Researcher: The target is the FeoA domain from Pasteurellaceae, with this sequence: MKNNDGLKERTLNSVPEGTTCTIVKIQADDTDMENFLFSLGCFEGEEISVISRLEQNIIITIKEARYSIDSDLASAILIDG

The starting nanobody is: DVQLVESGGGLVQPGGSLRLSCAASESISGISLLAWYRQGPGEQRELVAVIQNFGEIYYADSVKGRFTISRDNAKNMVYLLMSNLRPEDTAVYYCNRLFKEPWGQGTQVTVSS

Here is the predicted structure of the unmutated complex.
């Protein structure tokens, strides 16, 4: 998903397993979705790692905690690169 | 695809407890993120709690410490145990996959003295 910064617009959906990225911003149409991601610690500048991809789910680590999220949530996480 | 049907609502006095149930038409073991929402009179629907297959559980600040979400994958059930209920908890409660449509009919919870 593109954003208005003019930089490369990648979401976590495009990140291969075993990769660690930096979050650029959280961008979703649903404010509850943004707040949920913030509650997990998904803030600009935080590192996020994709541990594995399982069918409909993406296993991530952020702030050393592990979560299973789907592609819709991953699409709201914009990353550097 | 999966249908989620809420039940267990009712009239309860302040300070009381109630357990809501959500029955799935198919296996939920492959559904990572399941949630309860509520919509009070004249309010927008709000997220109440989220449970993952493993990992952290999310609660809205307004219910933290009073509500407990749980899931039983073997029975294809999601639950919301509500304790120390307050009049502001009055709402139609909905169960769904997190941030997905469509919505079920919900189950009415009314907290009144």
């Amino acid at each position: 998903m593109k954003n208005n910064d003019g930089l490369k617009e990648r979401t976590l959906n495009s990140v291969p397993e075993g990769t660690t990225c930096t979050i650029v911003k959280i961008q979703a149409d649903d404010t509850d979705m943004e707040n949920f991601l913030f509650s997990l610690g998904c803030f600009e500048g935080e590192e996020i790692s994709v541990i594995s991809r399982l069918e409909q789910n993406i296993i991530i680590t952020i702030k050393e905690a592990r979560y299973s999220i789907d592609s819709d949530l991953a699409s709201a996480i914009l990353i550097d690169g | 695809d999966v249908q989620l049907v809420e039940s267990g609502g009712g009239l309860v006095q302040p300070g009381g407890s109630l357990r809501l149930s959500c029955a799935a038409s198919e296996s939920i073991s492959g559904i990572s993120l399941l949630a309860w929402y509520r919509q009070g009179p004249g309010e927008q629907r709000e997220l109440v709690a989220v449970i993952q297959n493993f990992g952290e559980i999310y609660y809205a600040d307004s219910v933290k410490g009073r509500f407990t979400i749980s899931r039983d994958n073997a029975k294809n059930m999601v639950y919301l145990l509500m304790s120390n209920l307050r009049p502001e908890d009055t709402a139609v409660y909905y169960c769904n996959r997190l941030f997905k449509e469509p919505w079920g009919q919900g189950t009415q919870v009314t907290v009144s003295s």

Modeller: All the structures and effects on binding discussed here come from computation, not from experiment.

Researcher: What happens with methionine in place of Gln52, numbering sequentially along the nanobody? The glutamine, in CDR2, rests against the target's Tyr67.

Modeller: The modelled interface improves, and this candidate becomes the template. Met52 reaches the target's Phe36, on a helix. A flexible, nonpolar side chain probably suits that aromatic surface better than an amide does.

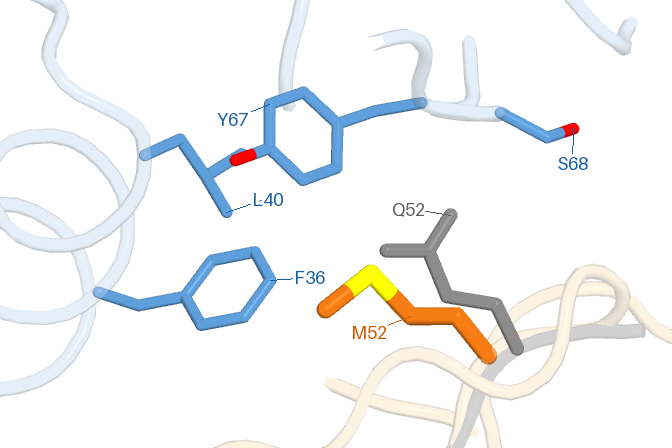
Methionine in place of Gln52, with the old side chain gray, the new one orange, and the target's Phe36, Leu40, Tyr67 and Ser68 blue. Each close-up shows one of several predicted models, with close polar atoms joined by dashes; the text goes by what most predictions agree on, which may be fewer bonds.

Researcher: The binder's Val50, also in CDR2, touches that same Phe36. What about isoleucine in its place?

Modeller: That candidate is less likely to bind, by the model, so valine stays. Isoleucine still meets Phe36 but finds no new partner. The contacts don't explain the loss, though there may be little room for an extra carbon.

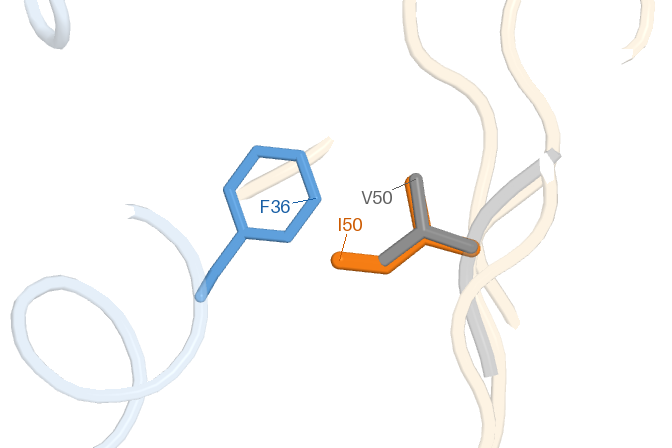
Isoleucine in place of Val50, beside the target's Phe36.

Researcher: And tyrosine in place of Phe54? This CDR2 ring lies against the target's strand residues Ile59, Arg66, Tyr67 and Ser68.

Modeller: The modelled interface deteriorates. Tyr54 keeps no consistent contact with the target, which suggests that the added hydroxyl is hard to accommodate where the plain ring sits.

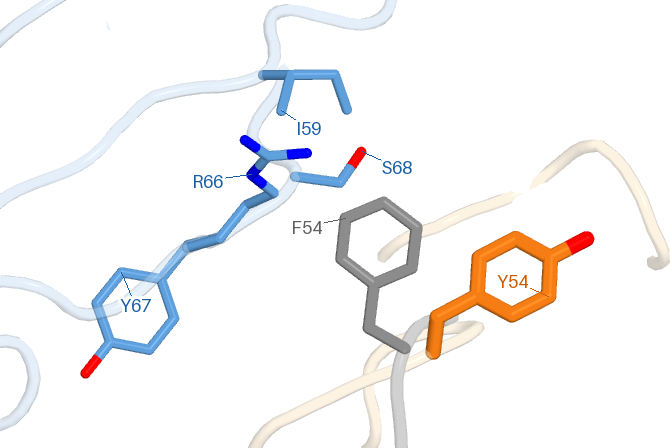
Tyrosine in place of Phe54, with the target's Ile59, Arg66, Tyr67 and Ser68.

Researcher: In CDR1, Leu33 contacts the target's Ile69. How does valine in place of Leu33 fare?

Modeller: By the model, it is far less likely to bind. The prediction cannot place this nanobody on the target with confidence. Valine is shorter and branches nearer the backbone, so it may fail to fill leucine's space.

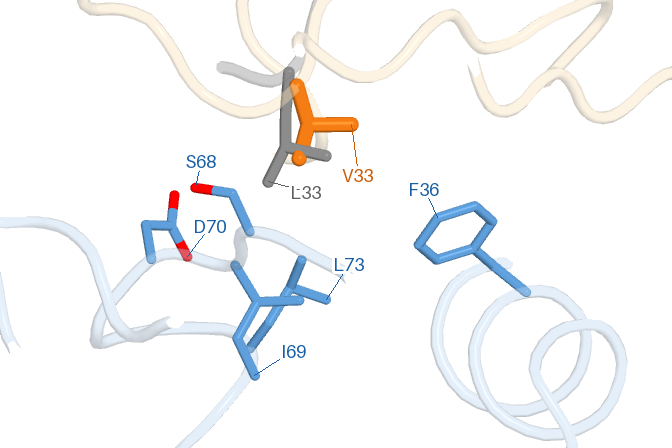
Valine in place of Leu33, with the target's Phe36, Ser68, Ile69, Asp70 and Leu73.

Researcher: What about phenylalanine in place of Leu33, at that same contact with Ile69?

Modeller: Here the modelled interface deteriorates sharply. The ring touches the target's Phe36, Ser68, Ile69 and Leu73, but reaching more residues need not mean fitting well. The site seems sensitive to shape as well as hydrophobicity.

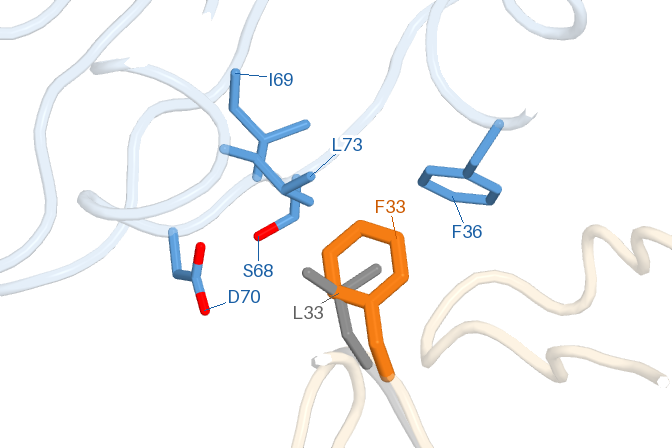
Phenylalanine in place of Leu33, among the target's Phe36, Ser68, Ile69, Asp70 and Leu73.

Researcher: And lysine in place of Leu33, putting a charge beside the target's Ile69?

Modeller: Binding becomes much less likely, by the model, and no reliable arrangement of the complex emerges. Burying a charged group against nonpolar side chains is costly, which may be the trouble here.

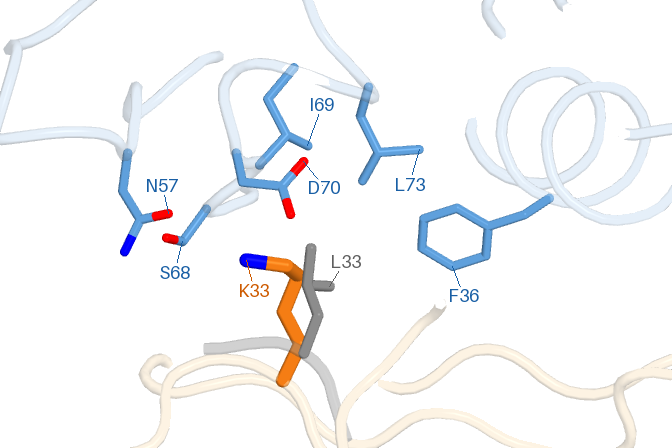
Lysine in place of Leu33, with the target's Phe36, Asn57, Ser68, Ile69, Asp70 and Leu73.

Researcher: In CDR3, Leu98 leans on the target's Phe36. What does phenylalanine in place of Leu98 do?

Modeller: It makes the candidate less likely to bind, by the model. The ring meets both Phe36 and Leu73. Elsewhere, the binder's Gly30 backbone gains a hydrogen bond to Asn57, its Leu33 reaches Phe36, and its Met52 reaches Tyr67. These gains don't account for the result, and Leu98 stays.

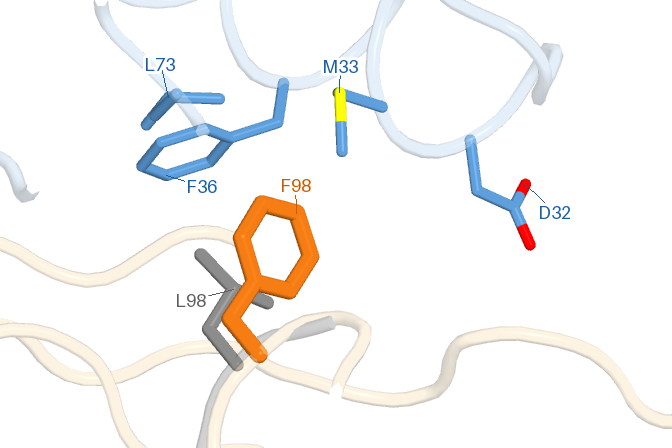
Phenylalanine in place of Leu98, with the target's Asp32, Met33, Phe36 and Leu73.

Researcher: Back at the binder's contact with Ile69, what about threonine in place of Leu33?

Modeller: The modelled interface deteriorates, though less than with the other replacements there. Thr33 only grazes the target's Ser68, while the binder's Met52 picks up Tyr67. Losing leucine's nonpolar contact is a plausible cause, but the contacts don't show why threonine does better than the similarly shaped valine.

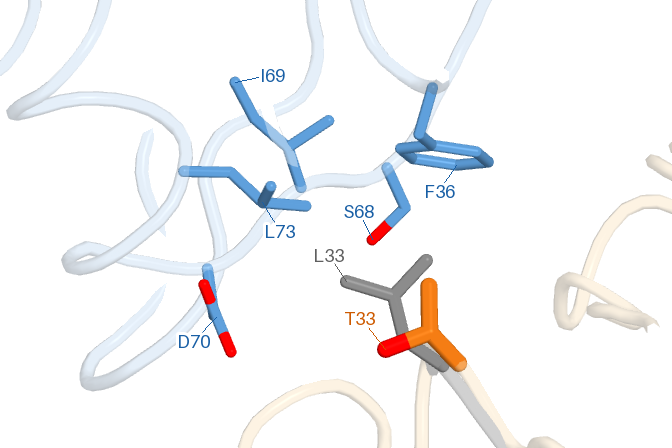
Threonine in place of Leu33, with the target's Phe36, Ser68, Ile69, Asp70 and Leu73.

Researcher: Phe99 in CDR3 sits against the target's helical residues Asp32, Met33, Phe36 and Leu73. What happens with aspartate in place of Phe99?

Modeller: This candidate is far less likely to bind, by the model, which gives it no dependable position on the target. The change removes a large ring from a mostly nonpolar patch and probably brings a negative charge close to Asp32.

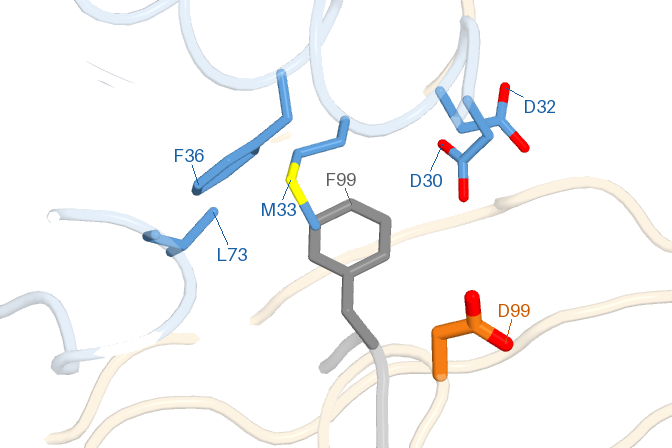
Aspartate in place of Phe99, laid onto the template's pose, with the target's Asp30, Asp32, Met33, Phe36 and Leu73.

Researcher: How about tryptophan in place of Phe54, the ring against the target's Ile59, Arg66, Tyr67 and Ser68?

Modeller: The modelled interface deteriorates, and the template keeps phenylalanine. Trp54 holds on to Ile59, Arg66 and Tyr67 but not Ser68. As with tyrosine, enlarging the ring seems to spoil the fit.

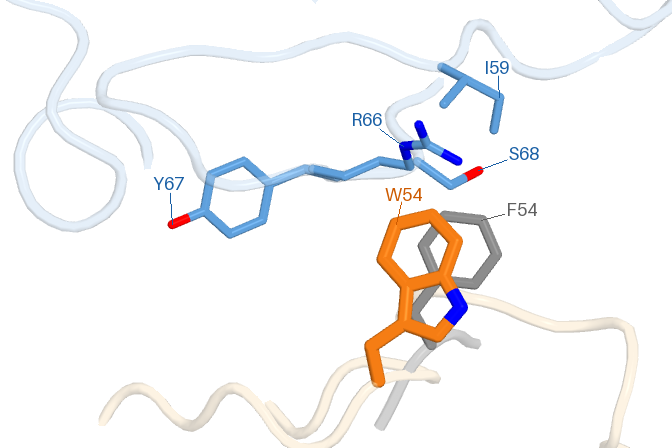
Tryptophan in place of Phe54, with the target's Ile59, Arg66, Tyr67 and Ser68.

Researcher: Tyr58 in CDR2 lies against the target's Phe36 and Ser39. What about tryptophan in place of Tyr58?

Modeller: By the model, this candidate is more likely to bind, and it becomes the template. Trp58 keeps the Phe36 contact and hydrogen-bonds to Ser39, so a broad ring with a donor may suit this helix face. The binder's Ser32 also gains contact with Asn57 and a hydrogen bond to the Ile69 backbone, and its Leu33 reaches Leu73. Its framework Leu47 loses both its contact and its backbone hydrogen bond with the target's Asp32.

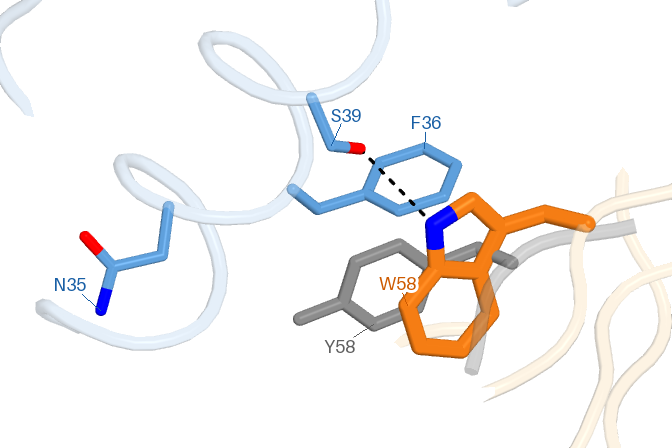
Tryptophan in place of Tyr58, with the target's Asn35, Phe36 and Ser39.

Researcher: What does aspartate in place of Val50 do to the binder's contact with Phe36?

Modeller: The modelled interface deteriorates severely, and the placement of the nanobody becomes uncertain. A carboxylate is probably a poor neighbor for that ring. Taken with the isoleucine result, this points to a small, nonpolar side chain here.

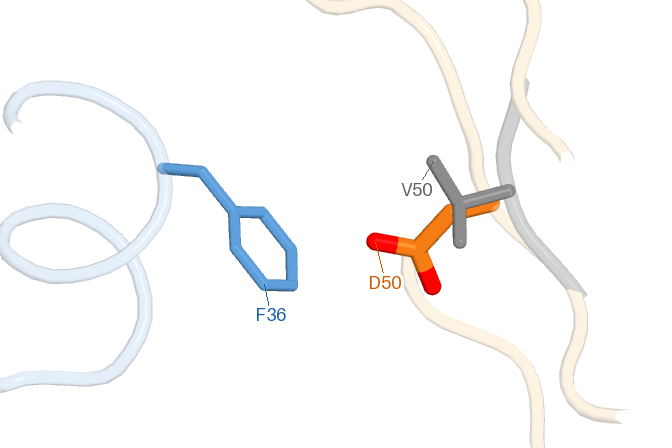
Aspartate in place of Val50, near the target's Phe36.

Researcher: Asn53 in CDR2 touches and hydrogen-bonds to the target's Asn57. How does histidine in place of Asn53 fare?

Modeller: The modelled interface improves, so His53 joins Met52 and Trp58 in the template. It rests against Asn57 without the hydrogen bond. The binder's Glu56 gains a hydrogen bond to Ser68, and its Trp58 gains contact with Ser39, while its Ser32 loses packing against Asn57 and hydrogen bonds to Ser68 and the Ile69 backbone. The benefit may come from this resettling, though the contacts single out no cause.

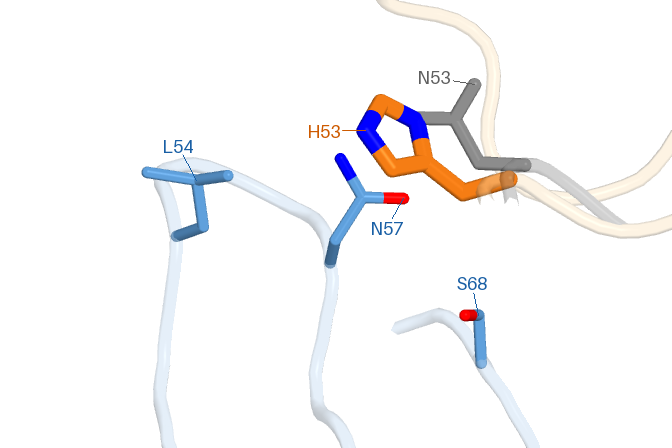
Histidine in place of Asn53, with the target's Leu54, Asn57 and Ser68.

Researcher: That Glu56 also forms a salt bridge with the target's Arg66 and touches Tyr67. What about proline in place of Glu56?

Modeller: The candidate is less likely to bind, by the model. Proline keeps only the Tyr67 contact. Hydrogen bonds appear from the binder's Gly30 backbone to Asn57, and from its Ser32 and its Phe54 backbone to Ser68. However, its Ser32 loses a bond to Asn57, Leu47 leaves Phe36, and Met52 leaves Ser68. The new bonds apparently cannot make up for these losses and for glutamate's polar interactions.

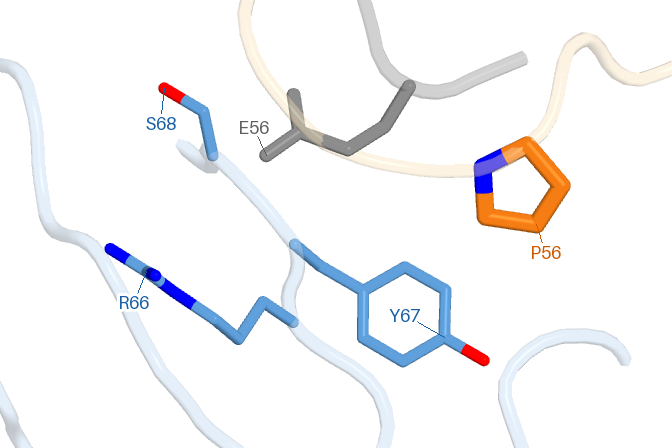
Proline in place of Glu56, with the target's Arg66, Tyr67 and Ser68.

Researcher: What about tyrosine in place of Trp58, restoring the starting residue? The tryptophan now touches the target's Phe36 and Ser39 and hydrogen-bonds to the serine.

Modeller: The modelled interface deteriorates, so Trp58 stays. Tyrosine touches both residues but lacks the hydrogen bond, which supports the idea that this bond helps. The binder's Leu47 returns from Phe36 to the target's Asp32, and the binder's Ser32 meets Ser68, while its Leu33 loses Asp70 and its Met52 loses Tyr67.

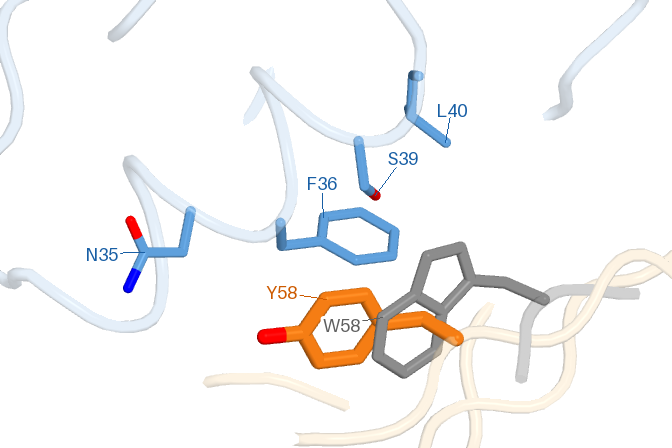
Tyrosine in place of Trp58, with the target's Asn35, Phe36, Ser39 and Leu40.

Researcher: And glutamine in place of Met52, also a return to the start? The methionine now spans the target's Phe36, Tyr67 and Ser68.

Modeller: By the model, binding is far less likely. Glutamine keeps Tyr67 and Ser68 and hydrogen-bonds to the Ser68 backbone, but misses Phe36. The binder's Ser32 gains a hydrogen bond to Ser68, its Glu56 trades its own for a backbone bond with Arg66, and its Leu33 loses Asp70. Methionine's nonpolar reach to the helix seems worth more than the added polar bonds.

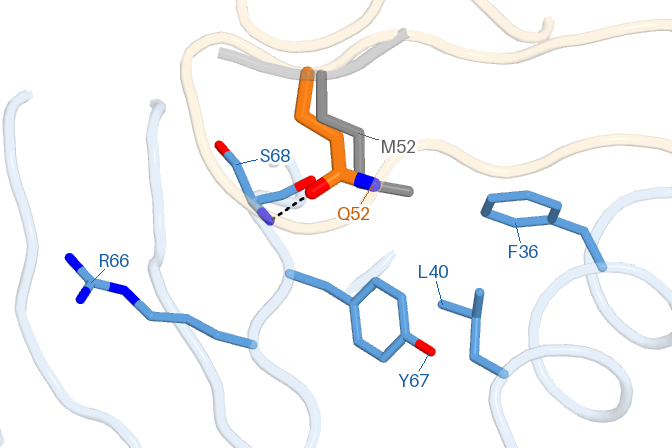
Glutamine in place of Met52, with the target's Phe36, Leu40, Arg66, Tyr67 and Ser68.

Researcher: In this template, the binder's Phe54 touches just Ile59. What happens with histidine in place of Phe54?

Modeller: The modelled interface deteriorates greatly. His54 makes no lasting contact with the target, the binder's Glu56 loses its hydrogen bond to Ser68, and its Trp58 loses packing against Ser39. A smaller, more polar ring probably sits poorly on the isoleucine.

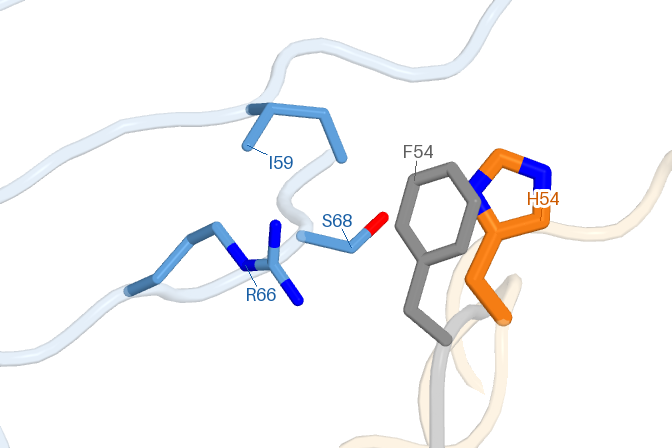
Histidine in place of Phe54, with the target's Ile59, Arg66 and Ser68.

Researcher: And aspartate in place of Phe54, at that same contact with Ile59?

Modeller: That candidate is less likely to bind, by the model, so Phe54 stays. Asp54 gives up Ile59 and forms a salt bridge with the target's Arg66, and the binder's Ser32 takes over from Glu56 in hydrogen-bonding to Ser68. The salt bridge may explain why the loss is milder than with histidine.

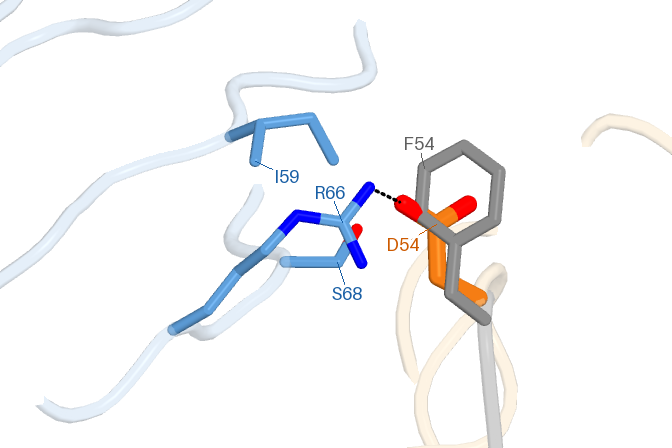
Aspartate in place of Phe54, with the target's Ile59, Arg66 and Ser68.

Researcher: Which design comes out best overall?

Modeller: The template carrying Met52, His53 and Trp58. By the model, it is far more likely to bind than the starting nanobody, and its interface is predicted with confidence. Its sequence is: DVQLVESGGGLVQPGGSLRLSCAASESISGISLLAWYRQGPGEQRELVAVIMHFGEIWYADSVKGRFTISRDNAKNMVYLLMSNLRPEDTAVYYCNRLFKEPWGQGTQVTVSS

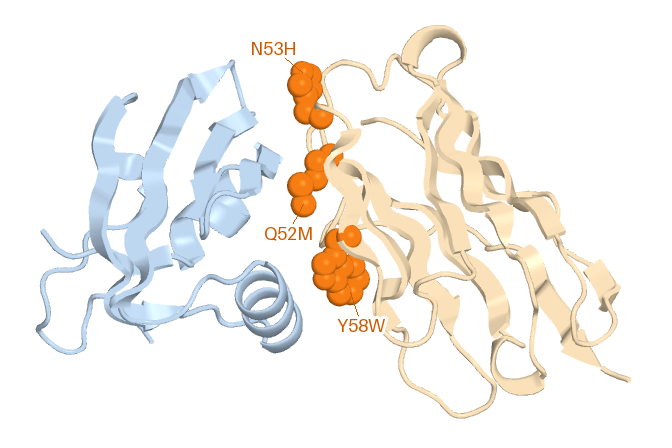
The whole final complex, with the target pale blue, the binder pale orange, and the side chains that differ from the start as orange spheres.

Researcher: So what does this target want from a binder?

Modeller: The predictions favor a closely fitted, largely nonpolar cover for the target's Phe36, supplied by the binder's Leu47, Val50, Met52, Trp58, Leu98 and Phe99. They favor a small side chain at 50, a flexible nonpolar one at 52, and a broad ring at 58 that can hydrogen-bond to Ser39. Along the target's strands, they prefer leucine at binder position 33 against Ile69, histidine at 53 against Asn57, and phenylalanine at 54 against Ile59.

Charges appear best placed opposite a partner: the binder's Glu56 pairs with Arg66, and its Lys100, though never varied, pairs with Asp70 and Asp72. The predictions argue against charge at binder positions 33, 50 and 99, extra bulk at 33, 50, 54 and 98, shorter side chains at 33, proline at 56, and trading the nonpolar contacts at 52 or 54 for polar ones.